The surface this nanobody covers is mostly helical, with nonpolar and aromatic side chains, some arginines and a few neighbouring loop residues. It belongs to a tetracycline repressor-like C-terminal domain-containing protein from Enterobacteriaceae. All structures and effects on binding described here are computed, and none comes from an experiment.

Target sequence: MKSRPWEAALENYLSAVAQCFTDKSTPSGCFIICTSSVLAASSEDIAATIKARHAVQEQTLVRFLEIRQQKGEIPAERNIRCLAKYLCCIIQGMSVSARENASYEELMQIVKTTVMLMPQLKKI

Starting nanobody: EVQLVESGGGVVQPGGSLRLSCVASRIFVFLHDMAWYRQTPGNQRDWLATIEGLGDKNYADSVKGRFTVSRDNAKNTVYLQMNSLRPEDTALYYCRDKNLGYWGQGTLVTVSS

Modelled complex:
Amino acid sequence: MKSRPWEAALENYLSAVAQCFTDKSTPSGCFIICTSSVLAASSEDIAATIKARHAVQEQTLVRFLEIRQQKGEIPAERNIRCLAKYLCCIIQGMSVSARENASYEELMQIVKTTVMLMPQLKKI
Amino acid sequence: EVQLVESGGGVVQPGGSLRLSCVASRIFVFLHDMAWYRQTPGNQRDWLATIEGLGDKNYADSVKGRFTVSRDNAKNTVYLQMNSLRPEDTALYYCRDKNLGYWGQGTLVTVSS
């Protein structure tokens, strides 16, 4: 029995994000994405960059979910933009947790919980 | 600033293969839609392949079945595997971050007998 490809893709993506947030060798550009709060930014230029990067991430998730909705894997009535924003909130929360010294293993618990709940989230 | 550096171009005979690499800095390739384009003299850059952040891949009809896009997240690198190369594949090949609009400098591929 094959696992659903899109759930595996989402888990792989979120796992790579968790690794990015906890890897000491993470490039500074990725760390800017990881710090995630526009209100915490030290300048308007930095805040604008963070905001643009967050918008790119949300659009990427929207396109991914739209394709799956078109395939019938997500009900046509489900608001996939809302689901994409929910996932962005999870990612941003993981970023804050990593900055507060959460381990890769702790972030992976969040990732697995998110993926486990996805069947219920896509039905609503 | 985001930098994209392509490599792996060269001279190859028709029917041959090459693998192009694009190493990114200041972004993670798995967070963005990354793409390959090519340009021949006197023409606009043509889209060839995209690998989306969550892994979906798309190809132009002209290269479908011959070219494969992939990536290695640990090396922050996007690849274009080019098989069954033809003389019309001779071009300057570019890596692009489609979300932010950045381009690499390009790597030249020449297919000649």
């Amino acid at each position: 029995m094959k696992s659903r490809p899109w759930e595996a893709a989402l888990e792989n993506y979120l796992s790579a994000v968790a690794q990015c947030f906890t890897d000491k060798s993470t490039p500074s550009g990725c760390f800017i994405i990881c710090t995630s709060s526009v209100l915490a930014a030290s300048s308007e230029d930095i805040a604008a960059t963070i905001k643009a990067r967050h918008a790119v991430q949300e659009q990427t998730l929207v396109r991914f979910l739209e394709i799956r909705q078109q395939k019938g894997e997500i009900p046509a009535e489900r608001n996939i933009r809302c689901l994409a924003k929910y996932l962005c909130c999870i990612i941003q929360g993981m970023s804050v947790s990593a900055r507060e010294n959460a381990s890769y293993e702790e972030l992976m618990q969040i990732v697995k919980t998110t993926v486990m709940l996805m069947p219920q989230l896509k039905k609503i | 600033e985001v930098q994209l550096v392509e490599s792996g171009g060269g001279v190859v005979q028709p029917g041959g293969s090459l693998r192009l690499s694009c190493v990114a800095s200041r972004i993670f390739v798995f967070l963005h839609d990354m793409a390959w384009y090519r340009q021949t003299p006197g023409n606009q850059r043509d889209w060839l392949a995209t690998i989306e952040g969550l892994g979906d891949k798309n190809y132009a009809d002209s290269v479908k079945g011959r070219f494969t896009v992939s990536r290695d997240n640990a090396k922050n690198t996007v690849y274009l595997q080019m098989n069954s190369l033809r003389p019309e594949d001779t071009a300057l090949y570019y890596c692009r971050d489609k979300n932010l609009g950045y381009w690499g400098q390009g790597t030249l591929v020449t297919v000649s007998s």

Residues are numbered sequentially along each chain, without an antibody numbering scheme. Every replacement is made in one of the nanobody's binding loops (CDR1, CDR2 or CDR3), and each candidate is compared with the running best, initially the starting design.

What happens when Glu52 to Val is made in CDR2?

Result: The replacement is predicted to be harmful. Glutamate only grazes target Ile67, and with valine no reliable pose emerges. Losing a negative charge near target Arg63 may be the cost.

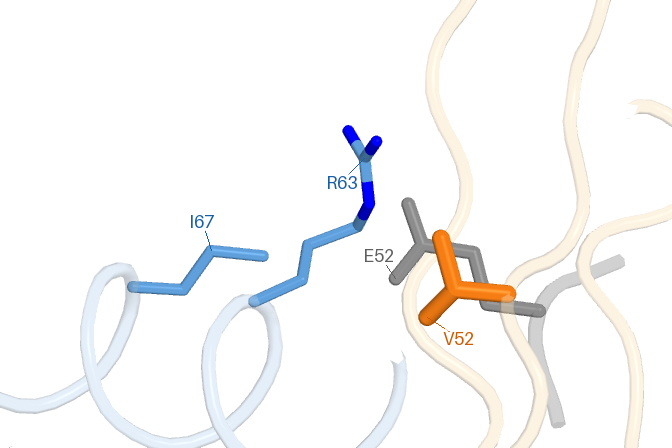
Glu52 to Val near target Arg63 and Ile67, with the old side chain gray, the new one orange and target residues blue. Each close-up shows one of several predicted models, with close polar atoms joined by dashes; the text goes by what most predictions agree on, which may be fewer bonds.

How does Asp33 to Asn, in CDR1, fare?

Result: It is predicted to be harmless, with no clear gain. Aspartate forms a salt bridge with target Arg63, whereas the similarly shaped but uncharged asparagine just brushes Thr60 and Arg63. Binder Glu52 now rests against that arginine, which may compensate. The running best stays.

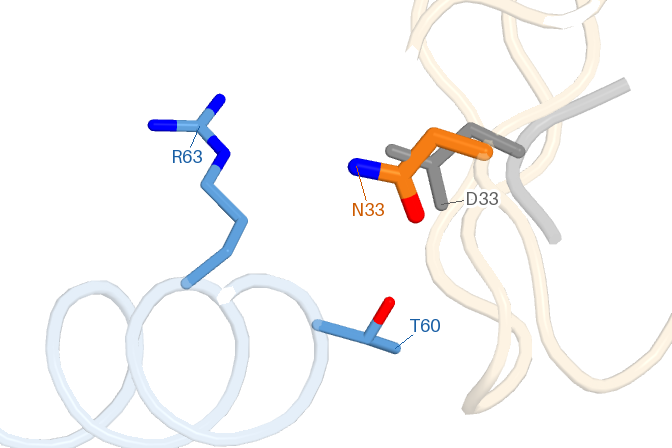
Asp33 to Asn with target Thr60 and Arg63.

What does Asp56 to Tyr do in CDR2?

Result: The prediction is that it is harmful. Aspartate pairs with target Arg68, and the tyrosine candidate has no dependable pose. A bulky neutral ring probably cannot stand in for that charge pair.

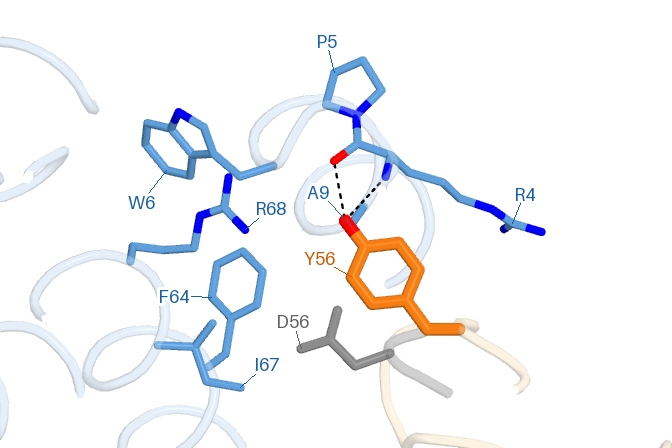
Asp56 to Tyr among target residues including Trp6, Phe64, Ile67 and Arg68.

What follows from Glu52 to Asp?

Result: This is predicted to be helpful, and becomes the running best. Where glutamate skims target Ile67, aspartate makes a salt bridge with Arg63, although binder Leu54 loses contact with target Thr60 and Leu61. The shorter side chain seems to place the same charge better.

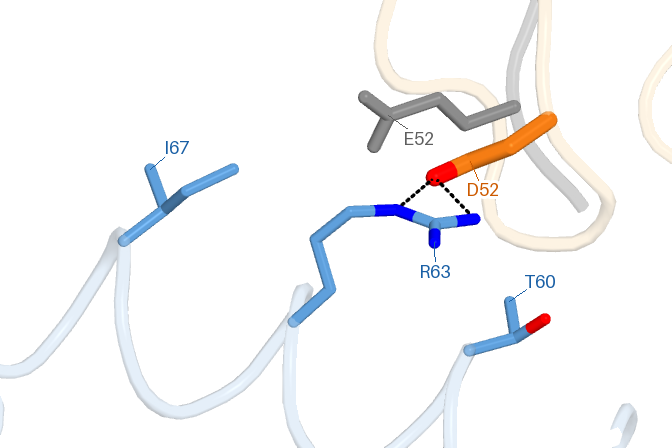
Glu52 to Asp with target Thr60, Arg63 and Ile67.

And Asp52 to Asn?

Result: A very harmful effect is predicted. The bridge to target Arg63 gives way to an uncertain pose. Asparagine keeps the shape but drops the charge, so this result, like that for valine, suggests that position 52 needs an acid.

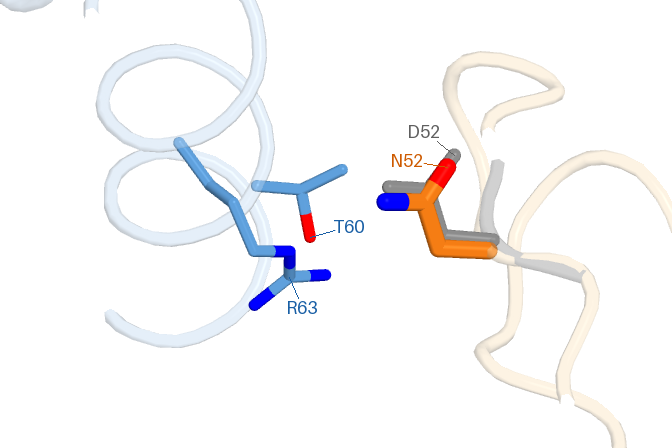
Asp52 to Asn, overlaid on the earlier pose, with target Thr60 and Arg63.

What comes of Asp33 to Thr?

Result: It is predicted to be very harmful. Aspartate's bridge to target Arg63 is given up, and the binder cannot be placed reliably. Since asparagine is tolerated earlier, charge may not be the whole story: threonine's short, branched shape or the presence of Asp52 could also matter.

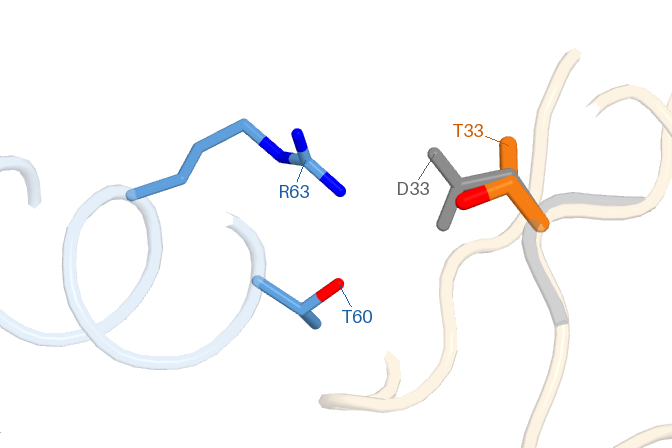
Asp33 to Thr, overlaid on the earlier pose, with target Thr60 and Arg63.

In CDR3, how does Asn99 to Leu compare?

Result: This candidate's replacement is predicted to be harmful. Asparagine lies against target Val56, and leucine yields no trustworthy pose. Leucine would seem a natural partner for valine, so the contacts leave this unexplained.

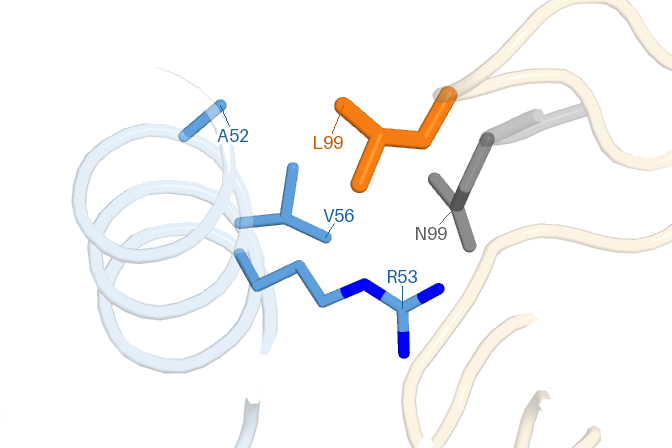
Asn99 to Leu with target Ala52, Arg53 and Val56.

What is the effect of Leu54 to Phe in CDR2?

Result: The computed effect is very harmful. Leucine nestles against target Leu10, Tyr13 and Phe64, while phenylalanine leaves the pose unresolved. Both are hydrophobic, so the larger, flat ring may simply fit this patch poorly.

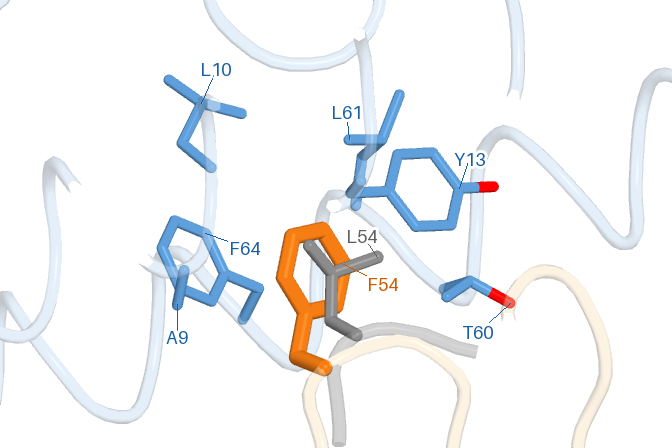
Leu54 to Phe among target residues including Leu10, Tyr13 and Phe64.

What about Ile27 to Tyr in CDR1?

Result: The change is predicted to be very harmful. Isoleucine has no lasting target contact, yet the tyrosine candidate lacks a reliable pose. The contacts offer no reason, though isoleucine might support the loop's shape.

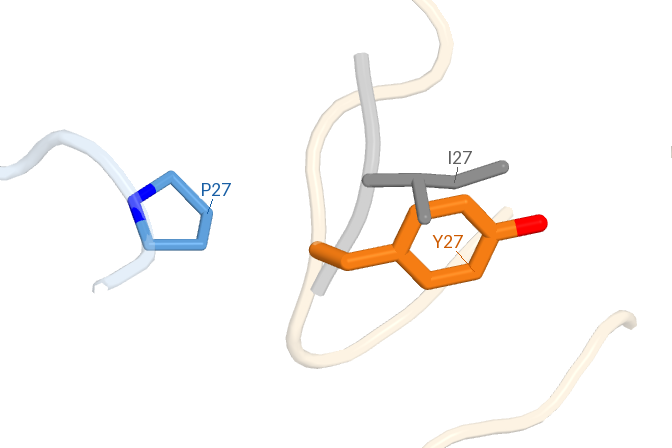
Ile27 to Tyr, overlaid on the earlier pose, with target Pro27.

How does Gly53 to Pro play out in CDR2?

Result: Proline is predicted to be helpful and joins Asp52 in the running best. Glycine hardly reaches target Tyr13 and Thr60, but proline sits against both. Its ring probably adds nonpolar surface and stiffens the loop. Meanwhile, binder Phe30 trades target Val17 for Asn12, and binder Leu31 picks up target Cys20.

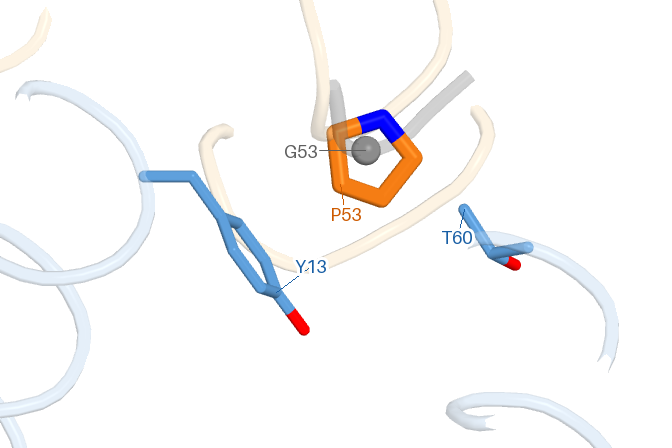
Gly53 to Pro with target Tyr13 and Thr60.

What does Leu100 to Asn bring to CDR3?

Result: A helpful effect is predicted, and the new running best carries Asp52, Pro53 and Asn100. Leucine by now only grazes target Arg53, and asparagine has no consistent contact. The pose shifts: binder Phe30 returns from target Asn12 to Val17, and binder Leu31 leaves target Tyr13 and Cys20. A polar side chain may suit a position so little engaged, but the contacts do not clearly explain the gain.

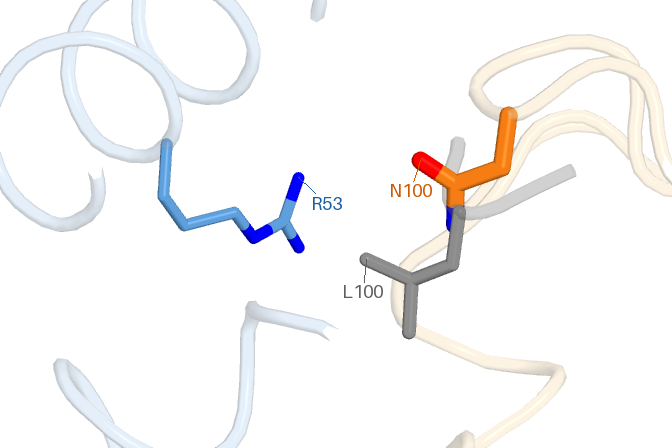
Leu100 to Asn with target Arg53.

How is Leu54 to Pro received?

Result: It is predicted to be very harmful. Leucine's packing on target Leu10, Tyr13 and Phe64 gives way to an unsettled pose. Proline has less reach and constrains the backbone, so it probably cannot reproduce leucine's fit.

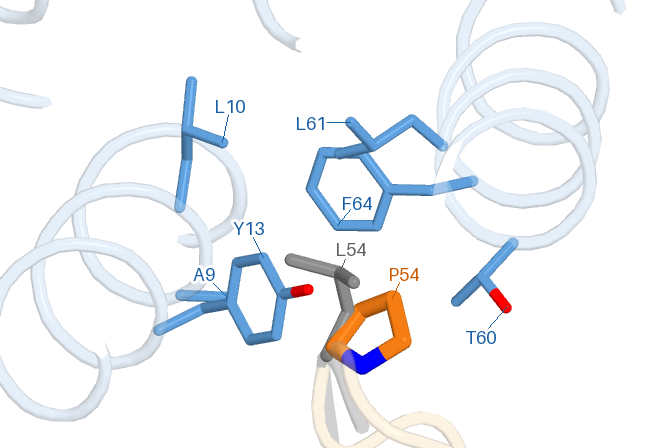
Leu54 to Pro, overlaid on the earlier pose, near target Leu10, Tyr13 and Phe64.

What happens with Phe30 to Ala in CDR1?

Result: The prediction is harmless but no better, so Phe30 stays. The ring covers target Tyr13, Ala16, Val17 and Cys20, whereas alanine only brushes Tyr13 and Ala16. As the pose shifts, binder Leu31 moves onto those same residues, perhaps making up the loss, and binder Phe28 exchanges target Thr26 for Asp23.

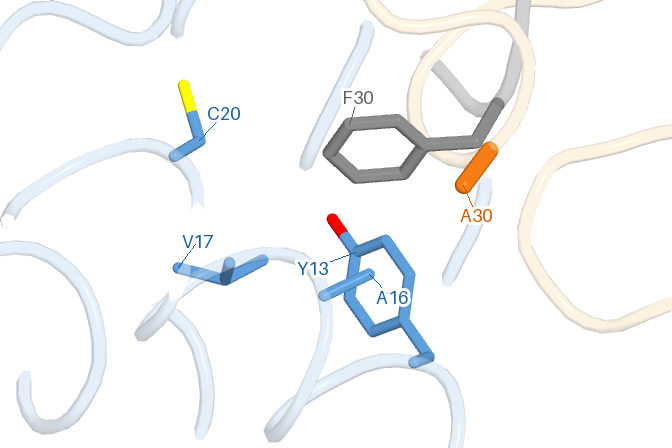
Phe30 to Ala with target Tyr13, Ala16, Val17 and Cys20.

How does Arg26 to Val, also in CDR1, turn out?

Result: Valine is predicted to be harmful. Arginine lies against target Ser37, while the shorter valine finds no regular partner. The binder shifts, its Phe28 losing target Thr26 and its Phe30 losing Tyr13 and Val17, although its Leu31 regains Tyr13. Arginine's long side chain may help hold CDR1 in place.

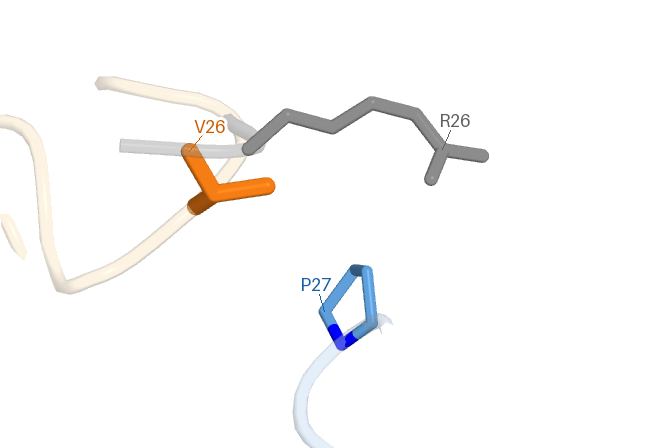
Arg26 to Val near target Pro27, with the old binder overlaid on the new pose.

What does Asp33 to Ser do?

Result: The replacement is predicted to be harmful. Aspartate bridges to target Arg63, but serine keeps no stable contact. Like threonine, it lacks both the charge and the reach that asparagine at least partly preserves.

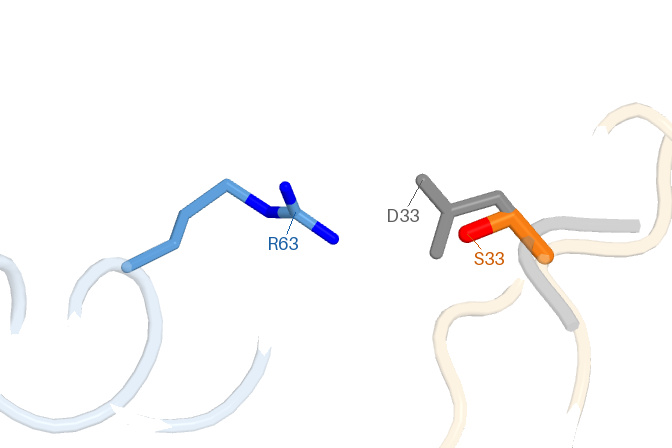
Asp33 to Ser with target Arg63.

What about Leu54 to Trp?

Result: A very harmful outcome is predicted. Leucine fits against target Leu10, Tyr13 and Phe64, and tryptophan gives no convincing pose. Together with phenylalanine and proline, this suggests that the patch selects for shape as well as hydrophobicity.

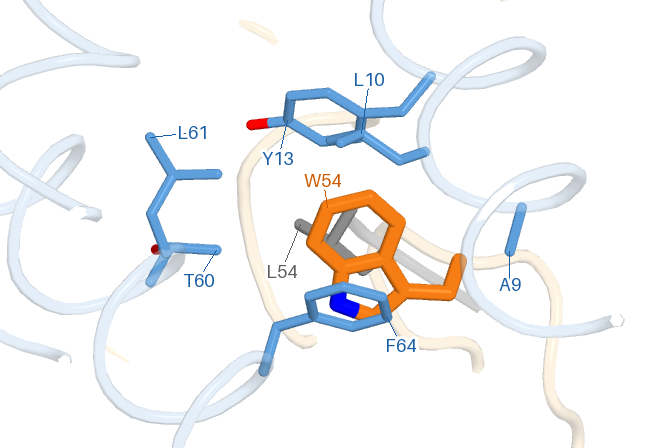
Leu54 to Trp among target residues including Leu10, Tyr13 and Phe64.

In CDR1, what comes of Phe28 to Trp?

Result: It is predicted to be harmless, without enough benefit to be kept. Phenylalanine contacts target Cys20, Thr26 and Ile33. Tryptophan retains Cys20 and Thr26 in a shifted pose, so this site seems able to accommodate a larger ring.

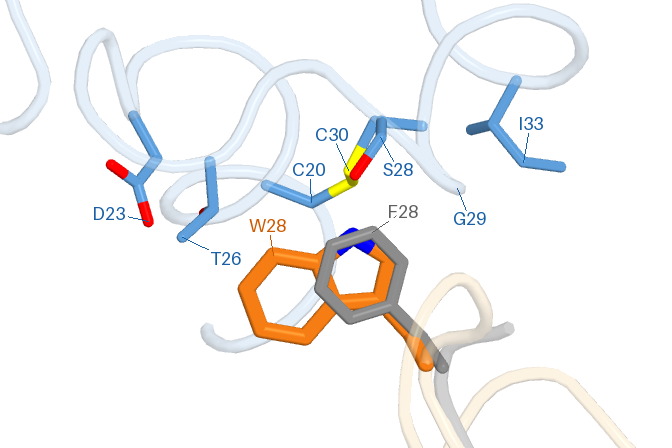
Phe28 to Trp among target residues including Cys20, Thr26 and Ile33.

How does Asp33 to Thr fare now that Pro53 and Asn100 are present?

Result: Again it is predicted to be harmful, though less severely. Threonine makes no lasting contact in place of aspartate's bridge to target Arg63, and binder Asp52 loses its bridge too. Binder Phe28 gains target Pro27, apparently too little to compensate. Asp33 may help keep the arginine positioned for Asp52.

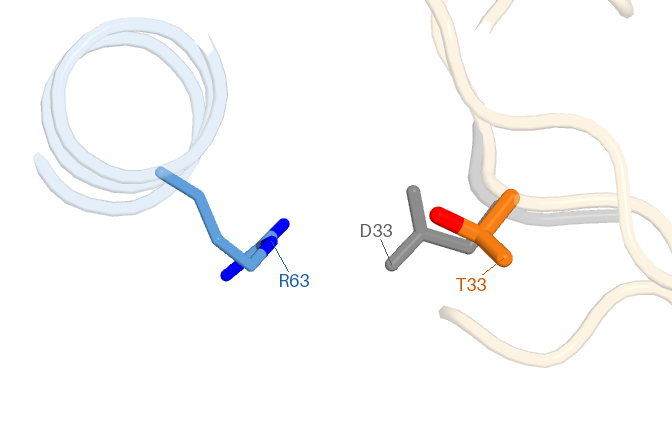
Asp33 to Thr with target Arg63.

The best design overall carries Glu52 to Asp, Gly53 to Pro and Leu100 to Asn. It is predicted to be far better than the start, with moderate confidence in the modelled interface.

Final nanobody: EVQLVESGGGVVQPGGSLRLSCVASRIFVFLHDMAWYRQTPGNQRDWLATIDPLGDKNYADSVKGRFTVSRDNAKNTVYLQMNSLRPEDTALYYCRDKNNGYWGQGTLVTVSS

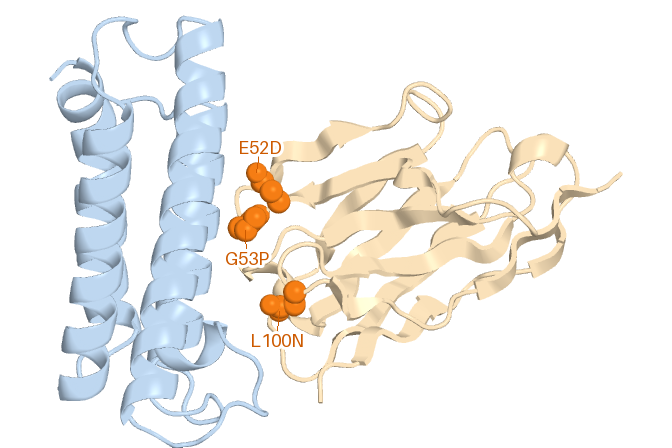
The final complex, with the target pale blue, the binder pale orange and side chains that differ from the start shown as orange spheres.

For this target, the predictions favor acidic side chains facing its arginines: binder Asp33 and Asp52 at Arg63, and Asp56 at Arg68. Between positions 52 and 56, they favor Pro53 against target Tyr13 and Thr60, and Leu54 against target Leu10, Tyr13 and Phe64. In CDR1, Arg26 reaches target Ser37, while Phe28 and Phe30 cover the surface around Cys20 with more latitude, tolerating tryptophan and alanine respectively. In CDR3, asparagine is preferred to leucine at both 99 and 100.

The predictions argue against uncharged residues at binder position 52, serine or threonine at 33, aromatic rings or proline at 54, tyrosine at 27 or 56, and valine at 26. Well-placed charge and closely fitting side chains appear to count for more here than added bulk.